Interviewer: The target is a carboxymuconolactone decarboxylase-like domain-containing protein from Pseudomonadota, possibly just one domain of it: MEDLDHYEAIPEFNRLRNEVLWGDVWKQTELSLRDRSLVTCAILGALGKTSELEYHMGLGIENGLTPDELRGLVVQLAIYSGWPNGVAAAKAGLAIFKADSQKSE

The starting binder is a nanobody: AVQLQASGGGFVQPGGSLRLSCAASGFTFRYYSMGWFRQAPGKEREFVSAILAFSGITYYADSVKGRFTISRDNSKNTVYLQMNSLRAEDTATYYCAAALGRKIGGGRPYYWGQGTQVTVSS

Modelled complex:
């Protein structure tokens, strides 16, 4: 569970997070939860928002992304948004990738 | 090395309460969904409850719904199981477990603890 102190310190920001972000946009059906997570991860990776990317890669797994799909995302980011963004994305997903490799072995 | 240290078990009368704790080390706790399982002597290990790492969604076996509450504290790398209205059939060794995503409930957990005994008897 993510630390929410910065949201709770700013009540209107927290209200919008709960009511609009999670309560409305993430419930819209034009994109599945899985696809919405993948798009969100791509945007965060391209913008270099590594802490938020780390969170959303984890949520993406819960929403139906696979570790292999996240590996593909890292490669896509490196090519289209720049190699350093790919490196940062790889680091953001590293715990997922390591756990997945251990399971396969 | 990964360690899941379950504690808080004990002997309690029917209707009583216990709170189990499971302290984790050796992996990045906030990424892992956490769960509780139990096994009575001579029986198969069964799912009790789980909490997903990122969404915070909780799951409960039908036999414990309304009586047990799972929670987690990422700052302490610990998952909890509050067990209320305990019954004789809740007697078992309780194990905590960790996995990624929804595999905690529907698949095989990646890591297991050694368990803590809960005994409910008059």
């Amino acid at each position: 569970m993510e630390d929410l102190d910065h949201y709770e310190a700013i009540p209107e920001f927290n209200r919008l997070r709960n009511e609009v972000l999670w309560g409305d946009v993430w419930k819209q059906t034009e994109l599945s939860l899985r696809d919405r997570s993948l798009v969100t991860c791509a945007i965060l990776g391209a913008l270099g928002k590594t802490s938020e990317l780390e969170y959303h890669m984890g949520l993406g797994i819960e929403n139906g992304l696979t570790p292999d799909e996240l590996r593909g995302l890292v490669v896509q980011l490196a090519i289209y948004s720049g190699w350093p963004n790919g490196v940062a994305a790889a680091k953001a997903g590293l715990a997922i990738f390591k756990a997945d490799s251990q399971k396969s072995e | 090395a990964v360690q899941l240290q379950a504690s808080g078990g004990g002997f309690v009368q029917p209707g009583g309460s216990l709170r189990l704790s499971c302290a984790a080390s050796g992996f990045t706790f906030r990424y892992y969904s956490m769960g509780w399982f139990r096994q009575a002597p001579g029986k198969e290990r069964e799912f009790v409850s789980a909490i997903l790492a990122f969404s915070g969604i909780t799951y409960y076996a039908d036999s414990v719904k309304g009586r047990f509450t799972i929670s987690r504290d990422n700052s302490k790398n610990t998952v909890y199981l509050q067990m209320n209205s305990l019954r004789a059939e809740d007697t078992a060794t309780y194990y905590c477990a960790a996995a990624l995503g929804r595999k905690i409930g529907g698949g095989r957990p990646y890591y297991w603890g050694q368990g803590t005994q809960v005994t409910v008897s008059s």

Where do they meet?

Designer: Mostly on the target's helices. Numbering runs sequentially along each chain, without an antibody scheme. In the binder's CDR1, R30 forms a salt bridge with target E54, while Y31 and Y32 cover a nonpolar patch of target A95, I96 and A99. CDR2 gathers around target E62. CDR3 reaches both regions and brings binder K103 near the target's own K103. None of these binders has been made or assayed, so all structures and outcomes are computed.

Interviewer: What does Y31->F do?

Designer: It comes out ahead in the prediction and joins the parent sequence. Tyrosine hydrogen-bonds to target E54 and rests against E54, A95 and I96. Phenylalanine gives up the bond but keeps all that packing. The ring seems to be the useful part, and the hydroxyl's bond may not repay the cost of leaving water.

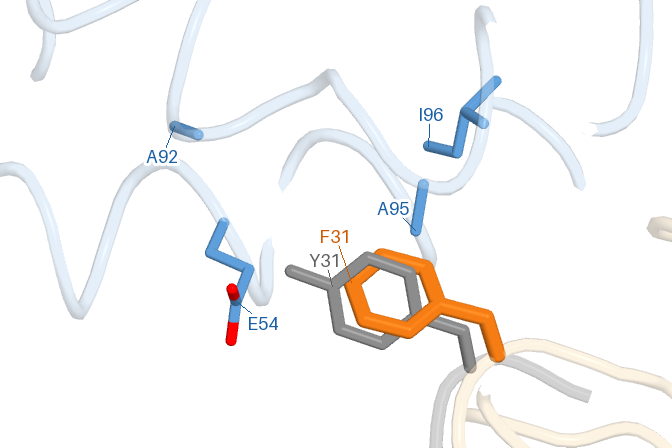
Y31->F, with the old side chain gray, the new one orange, and target E54, A92, A95 and I96 blue. Dashes in these pictures mark polar contacts in a single prediction; a bond that most other predictions lack is treated as absent in the text.

Interviewer: And L52->W, in CDR2?

Designer: Computed binding goes down sharply. Leucine lies against target E62, whereas the tryptophan variant has no reliable placement. A double ring may crowd the spot where the loop hydrogen-bonds to that glutamate.

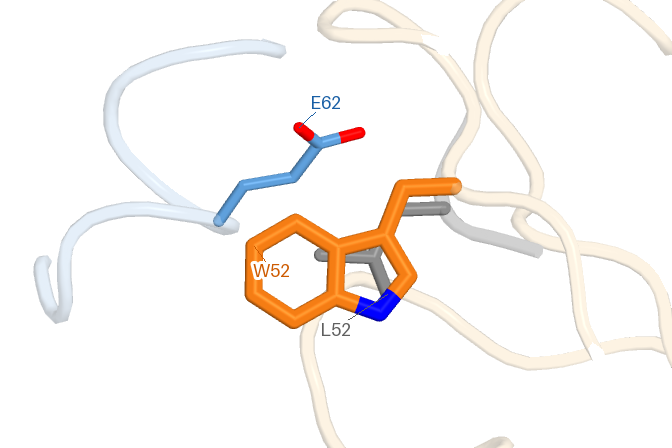
L52->W beside target E62.

Interviewer: How does R102->N fare in CDR3?

Designer: It is a poorer predicted binder. Arginine and asparagine both hydrogen-bond to the backbone of target E62, so the contacts don't explain the difference.

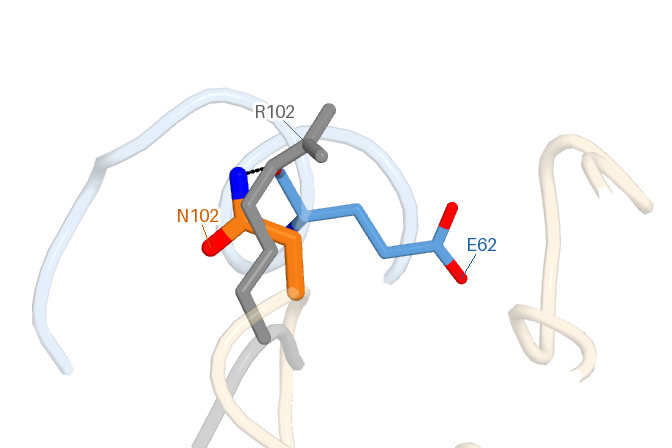
R102->N with target E62.

Interviewer: What about F54->L?

Designer: The predicted effect is strongly negative. This CDR2 phenylalanine spreads across target Y55, G58, L59 and E62, and its backbone bonds to E62. With leucine, the modelled binding position becomes uncertain. Glycine leaves a shallow hollow on a helix, and a flat ring probably covers the one at target G58 better than a smaller, branched side chain.

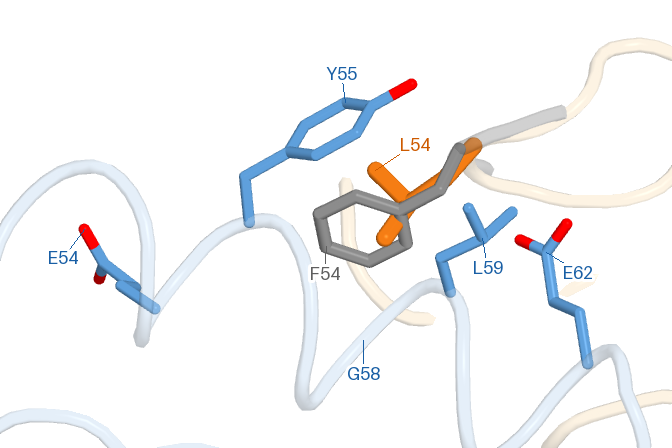
F54->L among target E54, Y55, G58, L59 and E62.

Interviewer: What happens with L100->V?

Designer: That variant comes out far behind in the prediction. Leucine extends from CDR3 to target I96 and A99, and valine yields no trustworthy arrangement. Valine is also nonpolar, but it is shorter and branches nearer the backbone, so it may fail to reach the patch.

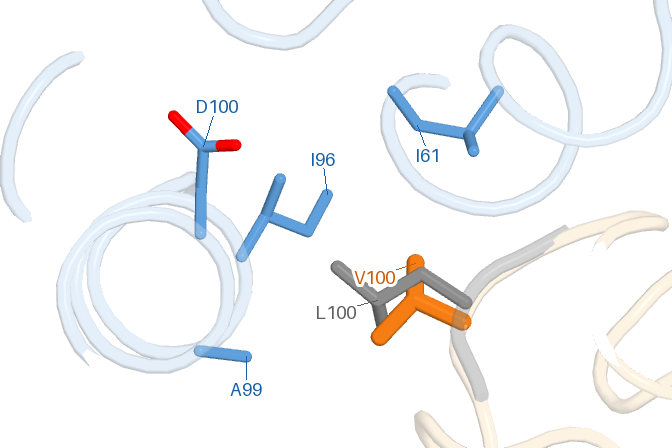
L100->V near target I61, I96, A99 and D100.

Interviewer: And A53->Y?

Designer: It is a much poorer predicted binder. Alanine, in CDR2, hydrogen-bonds to target E62 through its backbone. Tyrosine has the same backbone atoms, yet the complex can't be placed with confidence. Its bulk may disturb how the loop sits.

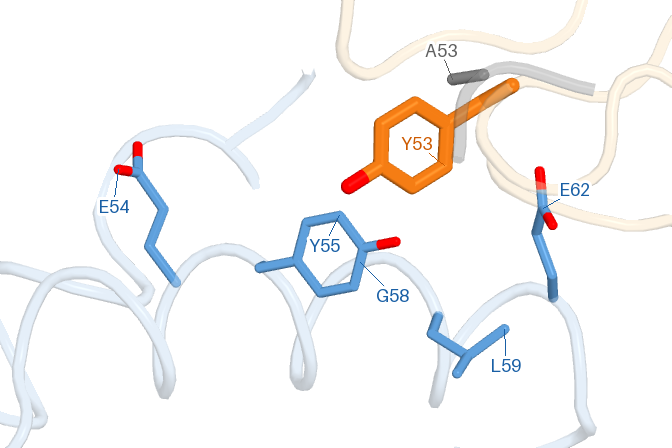
A53->Y with target E54, Y55, G58, L59 and E62.

Interviewer: Back in CDR1, what does F31->G do?

Designer: Computed binding drops steeply. Glycine removes the ring that touches target E54, A95 and I96, and no dependable binding geometry remains. Lost packing is a likely cause, perhaps along with a floppier loop.

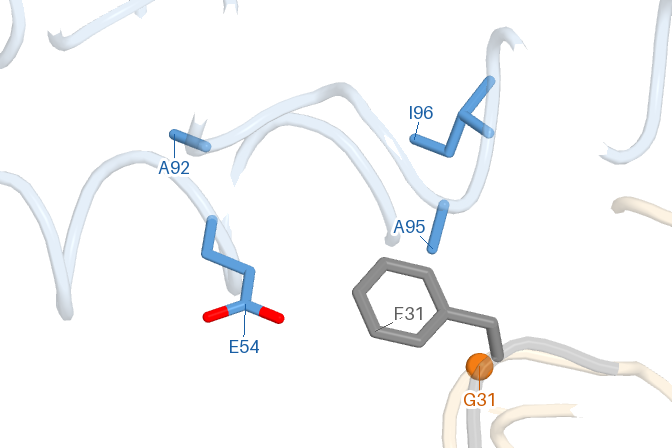
F31->G facing target E54, A92, A95 and I96.

Interviewer: How about Y110->W?

Designer: The predicted effect is negative. This CDR3 tyrosine leans on target K103, whose long side chain can offer a ring some nonpolar surface. The tryptophan variant's placement is unclear, so a poor fit for the larger ring is only a guess.

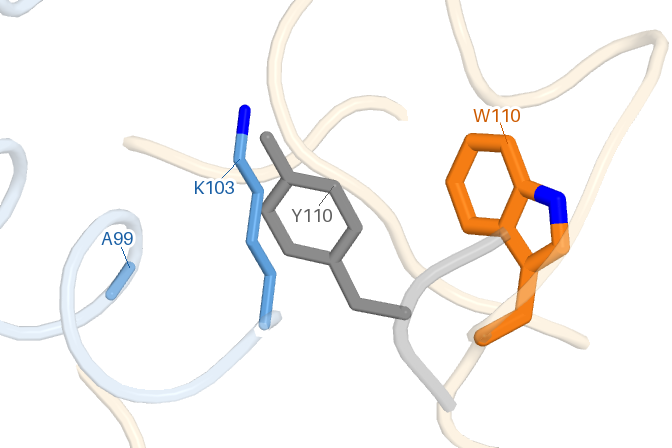
Y110->W alongside target A99 and K103.

Interviewer: What comes of Y32->T?

Designer: It falls far behind in the prediction. In the current parent sequence, tyrosine only grazes target A99, yet with threonine the binder has no convincing position. That light contact hardly explains so large a loss. A short, polar, branched residue may suit either the patch or the loop badly.

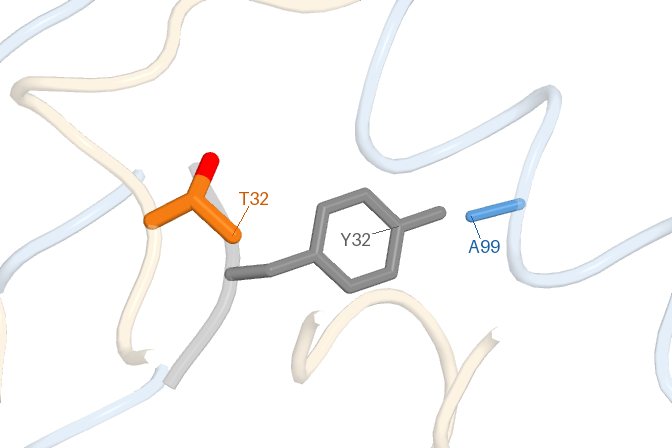
Y32->T next to target A99.

Interviewer: And R102->Y?

Designer: Computed binding goes down a long way. Arginine bonds to the backbone of target E62, while the tyrosine complex is too uncertain to read. Taken with the asparagine result, this suggests that arginine's reach, flexibility or charge matters, without telling us which.

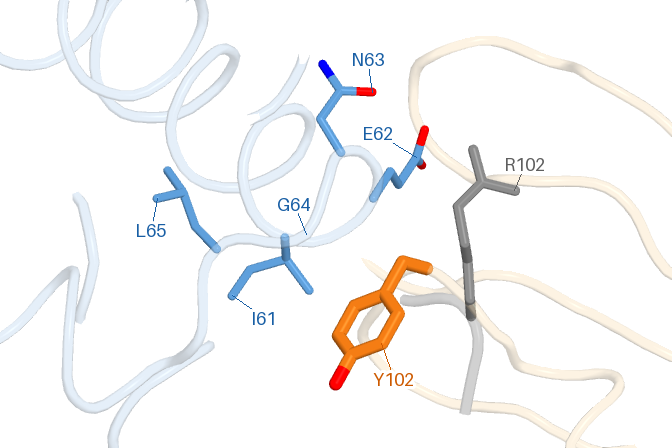
R102->Y with target I61, E62, N63, G64 and L65.

Interviewer: What does A53->F give?

Designer: A far poorer predicted binder. Alanine's backbone bond to target E62 gives way to an unresolved arrangement. Since phenylalanine behaves like tyrosine here, the trouble is probably the large ring rather than the hydroxyl.

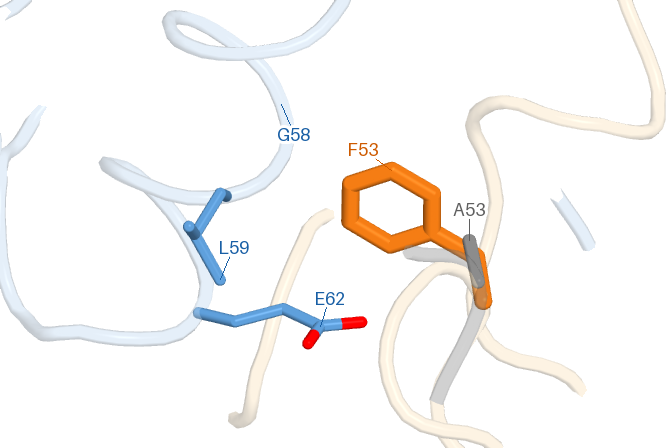
A53->F near target G58, L59 and E62.

Interviewer: How does S33->G compare?

Designer: Computed binding is essentially unchanged, and the parent sequence keeps serine. This CDR1 residue just brushes target E62, and glycine makes no lasting contact. The side chain appears to contribute little.

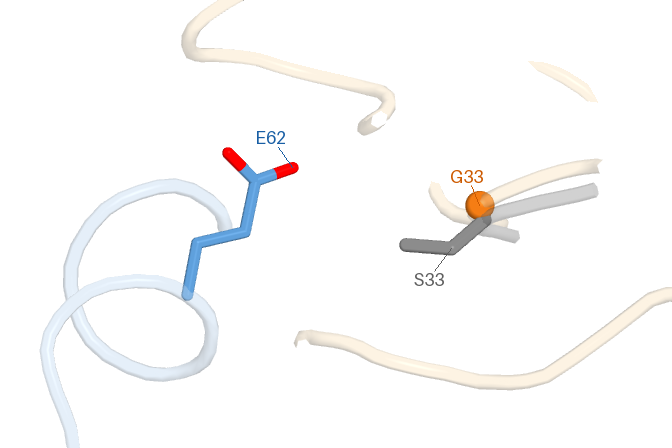
S33->G beside target E62.

Interviewer: What about Y32->M?

Designer: The predicted effect is positive, and methionine enters the parent sequence. It settles against target A99, which tyrosine only skims. Packing also appears elsewhere: binder T28 on target A95, binder L100 on target D100, and binder Y110 on target A99. A flexible nonpolar chain, longer than threonine and slimmer than tyrosine, may let both loops sit closer to the helix.

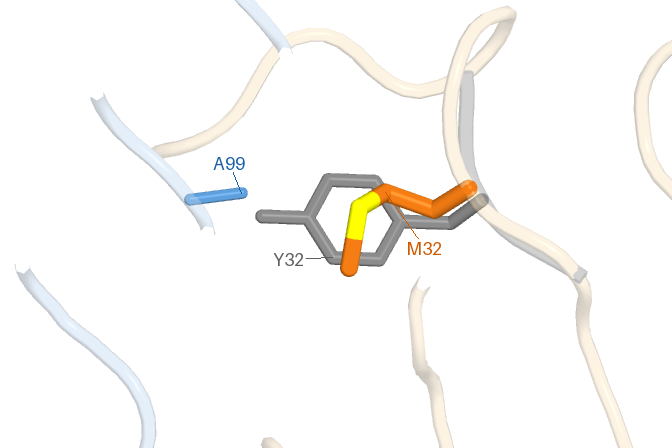
Y32->M next to target A99.

Interviewer: With M32 in place, what does A53->Y do?

Designer: It comes out far behind in the prediction again. In this parent sequence, alanine's backbone bonds to target E62 and to the backbone of target M1. Tyrosine keeps the E62 bond and still bonds to M1, though no longer backbone to backbone. Meanwhile, binder F31 loses target I96, and binder M32 loses target A99. Bulk in CDR2 may be tilting CDR1 away from its patch.

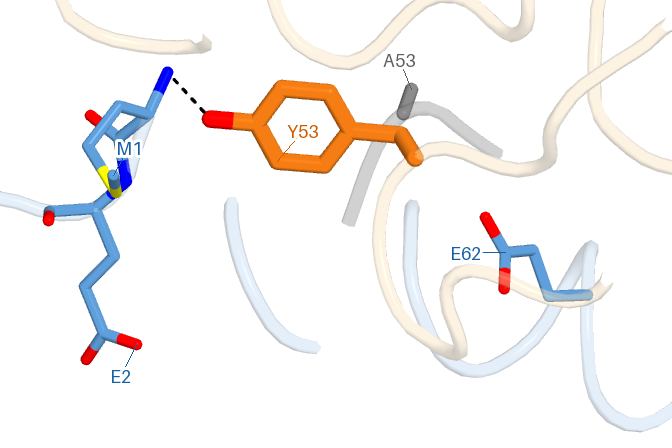
A53->Y with target M1, E2 and E62.

Interviewer: And F31->N?

Designer: The predicted effect is heavily negative. Phenylalanine contacts target E54, A95 and I96, while asparagine leaves the complex poorly defined. A small amide presumably can't replace the ring's broad nonpolar face, which fits the glycine result too.

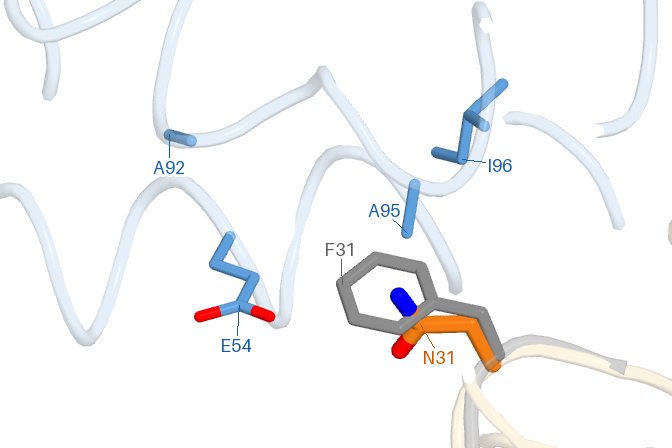
F31->N facing target E54, A92, A95 and I96.

Interviewer: What happens with G105->L in CDR3?

Designer: It is a better predicted binder, and the change is kept. Neither glycine nor leucine touches the target consistently, but binder K103 is no longer close to target K103. Leucine restricts the backbone more than glycine does, so it may reshape the loop and ease repulsion between the two positive charges.

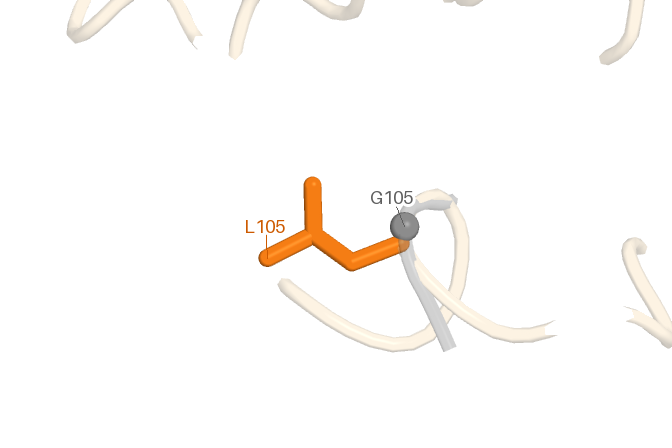
G105->L, with no target residue near enough to be drawn.

Interviewer: Which sequence is best overall?

Designer: The one carrying Y31->F + Y32->M + G105->L, which comes out far ahead of the start in the prediction and has a confidently modelled interface: AVQLQASGGGFVQPGGSLRLSCAASGFTFRFMSMGWFRQAPGKEREFVSAILAFSGITYYADSVKGRFTISRDNSKNTVYLQMNSLRAEDTATYYCAAALGRKILGGRPYYWGQGTQVTVSS

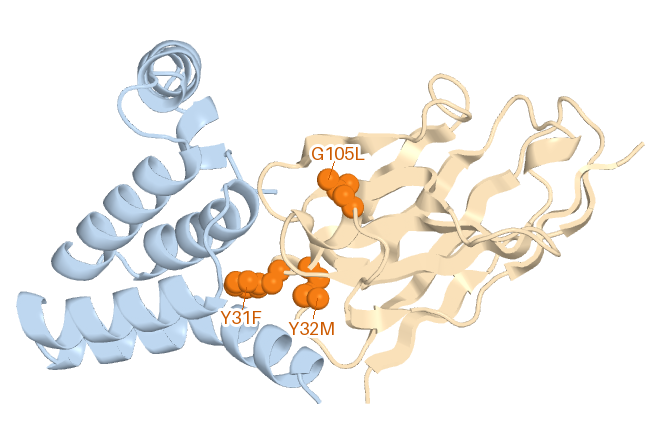
The whole final complex, with the target pale blue, the binder pale orange, and the side chains changed by Y31->F + Y32->M + G105->L as orange spheres.

Interviewer: So what does this target want from a binder?

Designer: The predictions favor well-fitted nonpolar side chains over target A95, I96 and A99: phenylalanine at binder position 31, methionine at 32 and leucine at 100. Around target G58 and E62, they favor the binder's aromatic F54, small A53, aliphatic L52 and long, charged R102, with the CDR2 backbone and S55 hydrogen-bonding to that glutamate. Against target K103, they prefer tyrosine to tryptophan at binder position 110. The final model also pairs binder R30 with target E54 and binder Y111 with target Q102, though no variant probes those contacts.

They disfavor big rings at binder positions 52, 53 and 102, and the smaller replacements tried at 31, 54, 100 and 102, apart from trimming tyrosine 31 to phenylalanine. Threonine at 32 is also one to avoid. Away from direct contact, they favor leucine over glycine at binder position 105, possibly because it keeps like charges apart.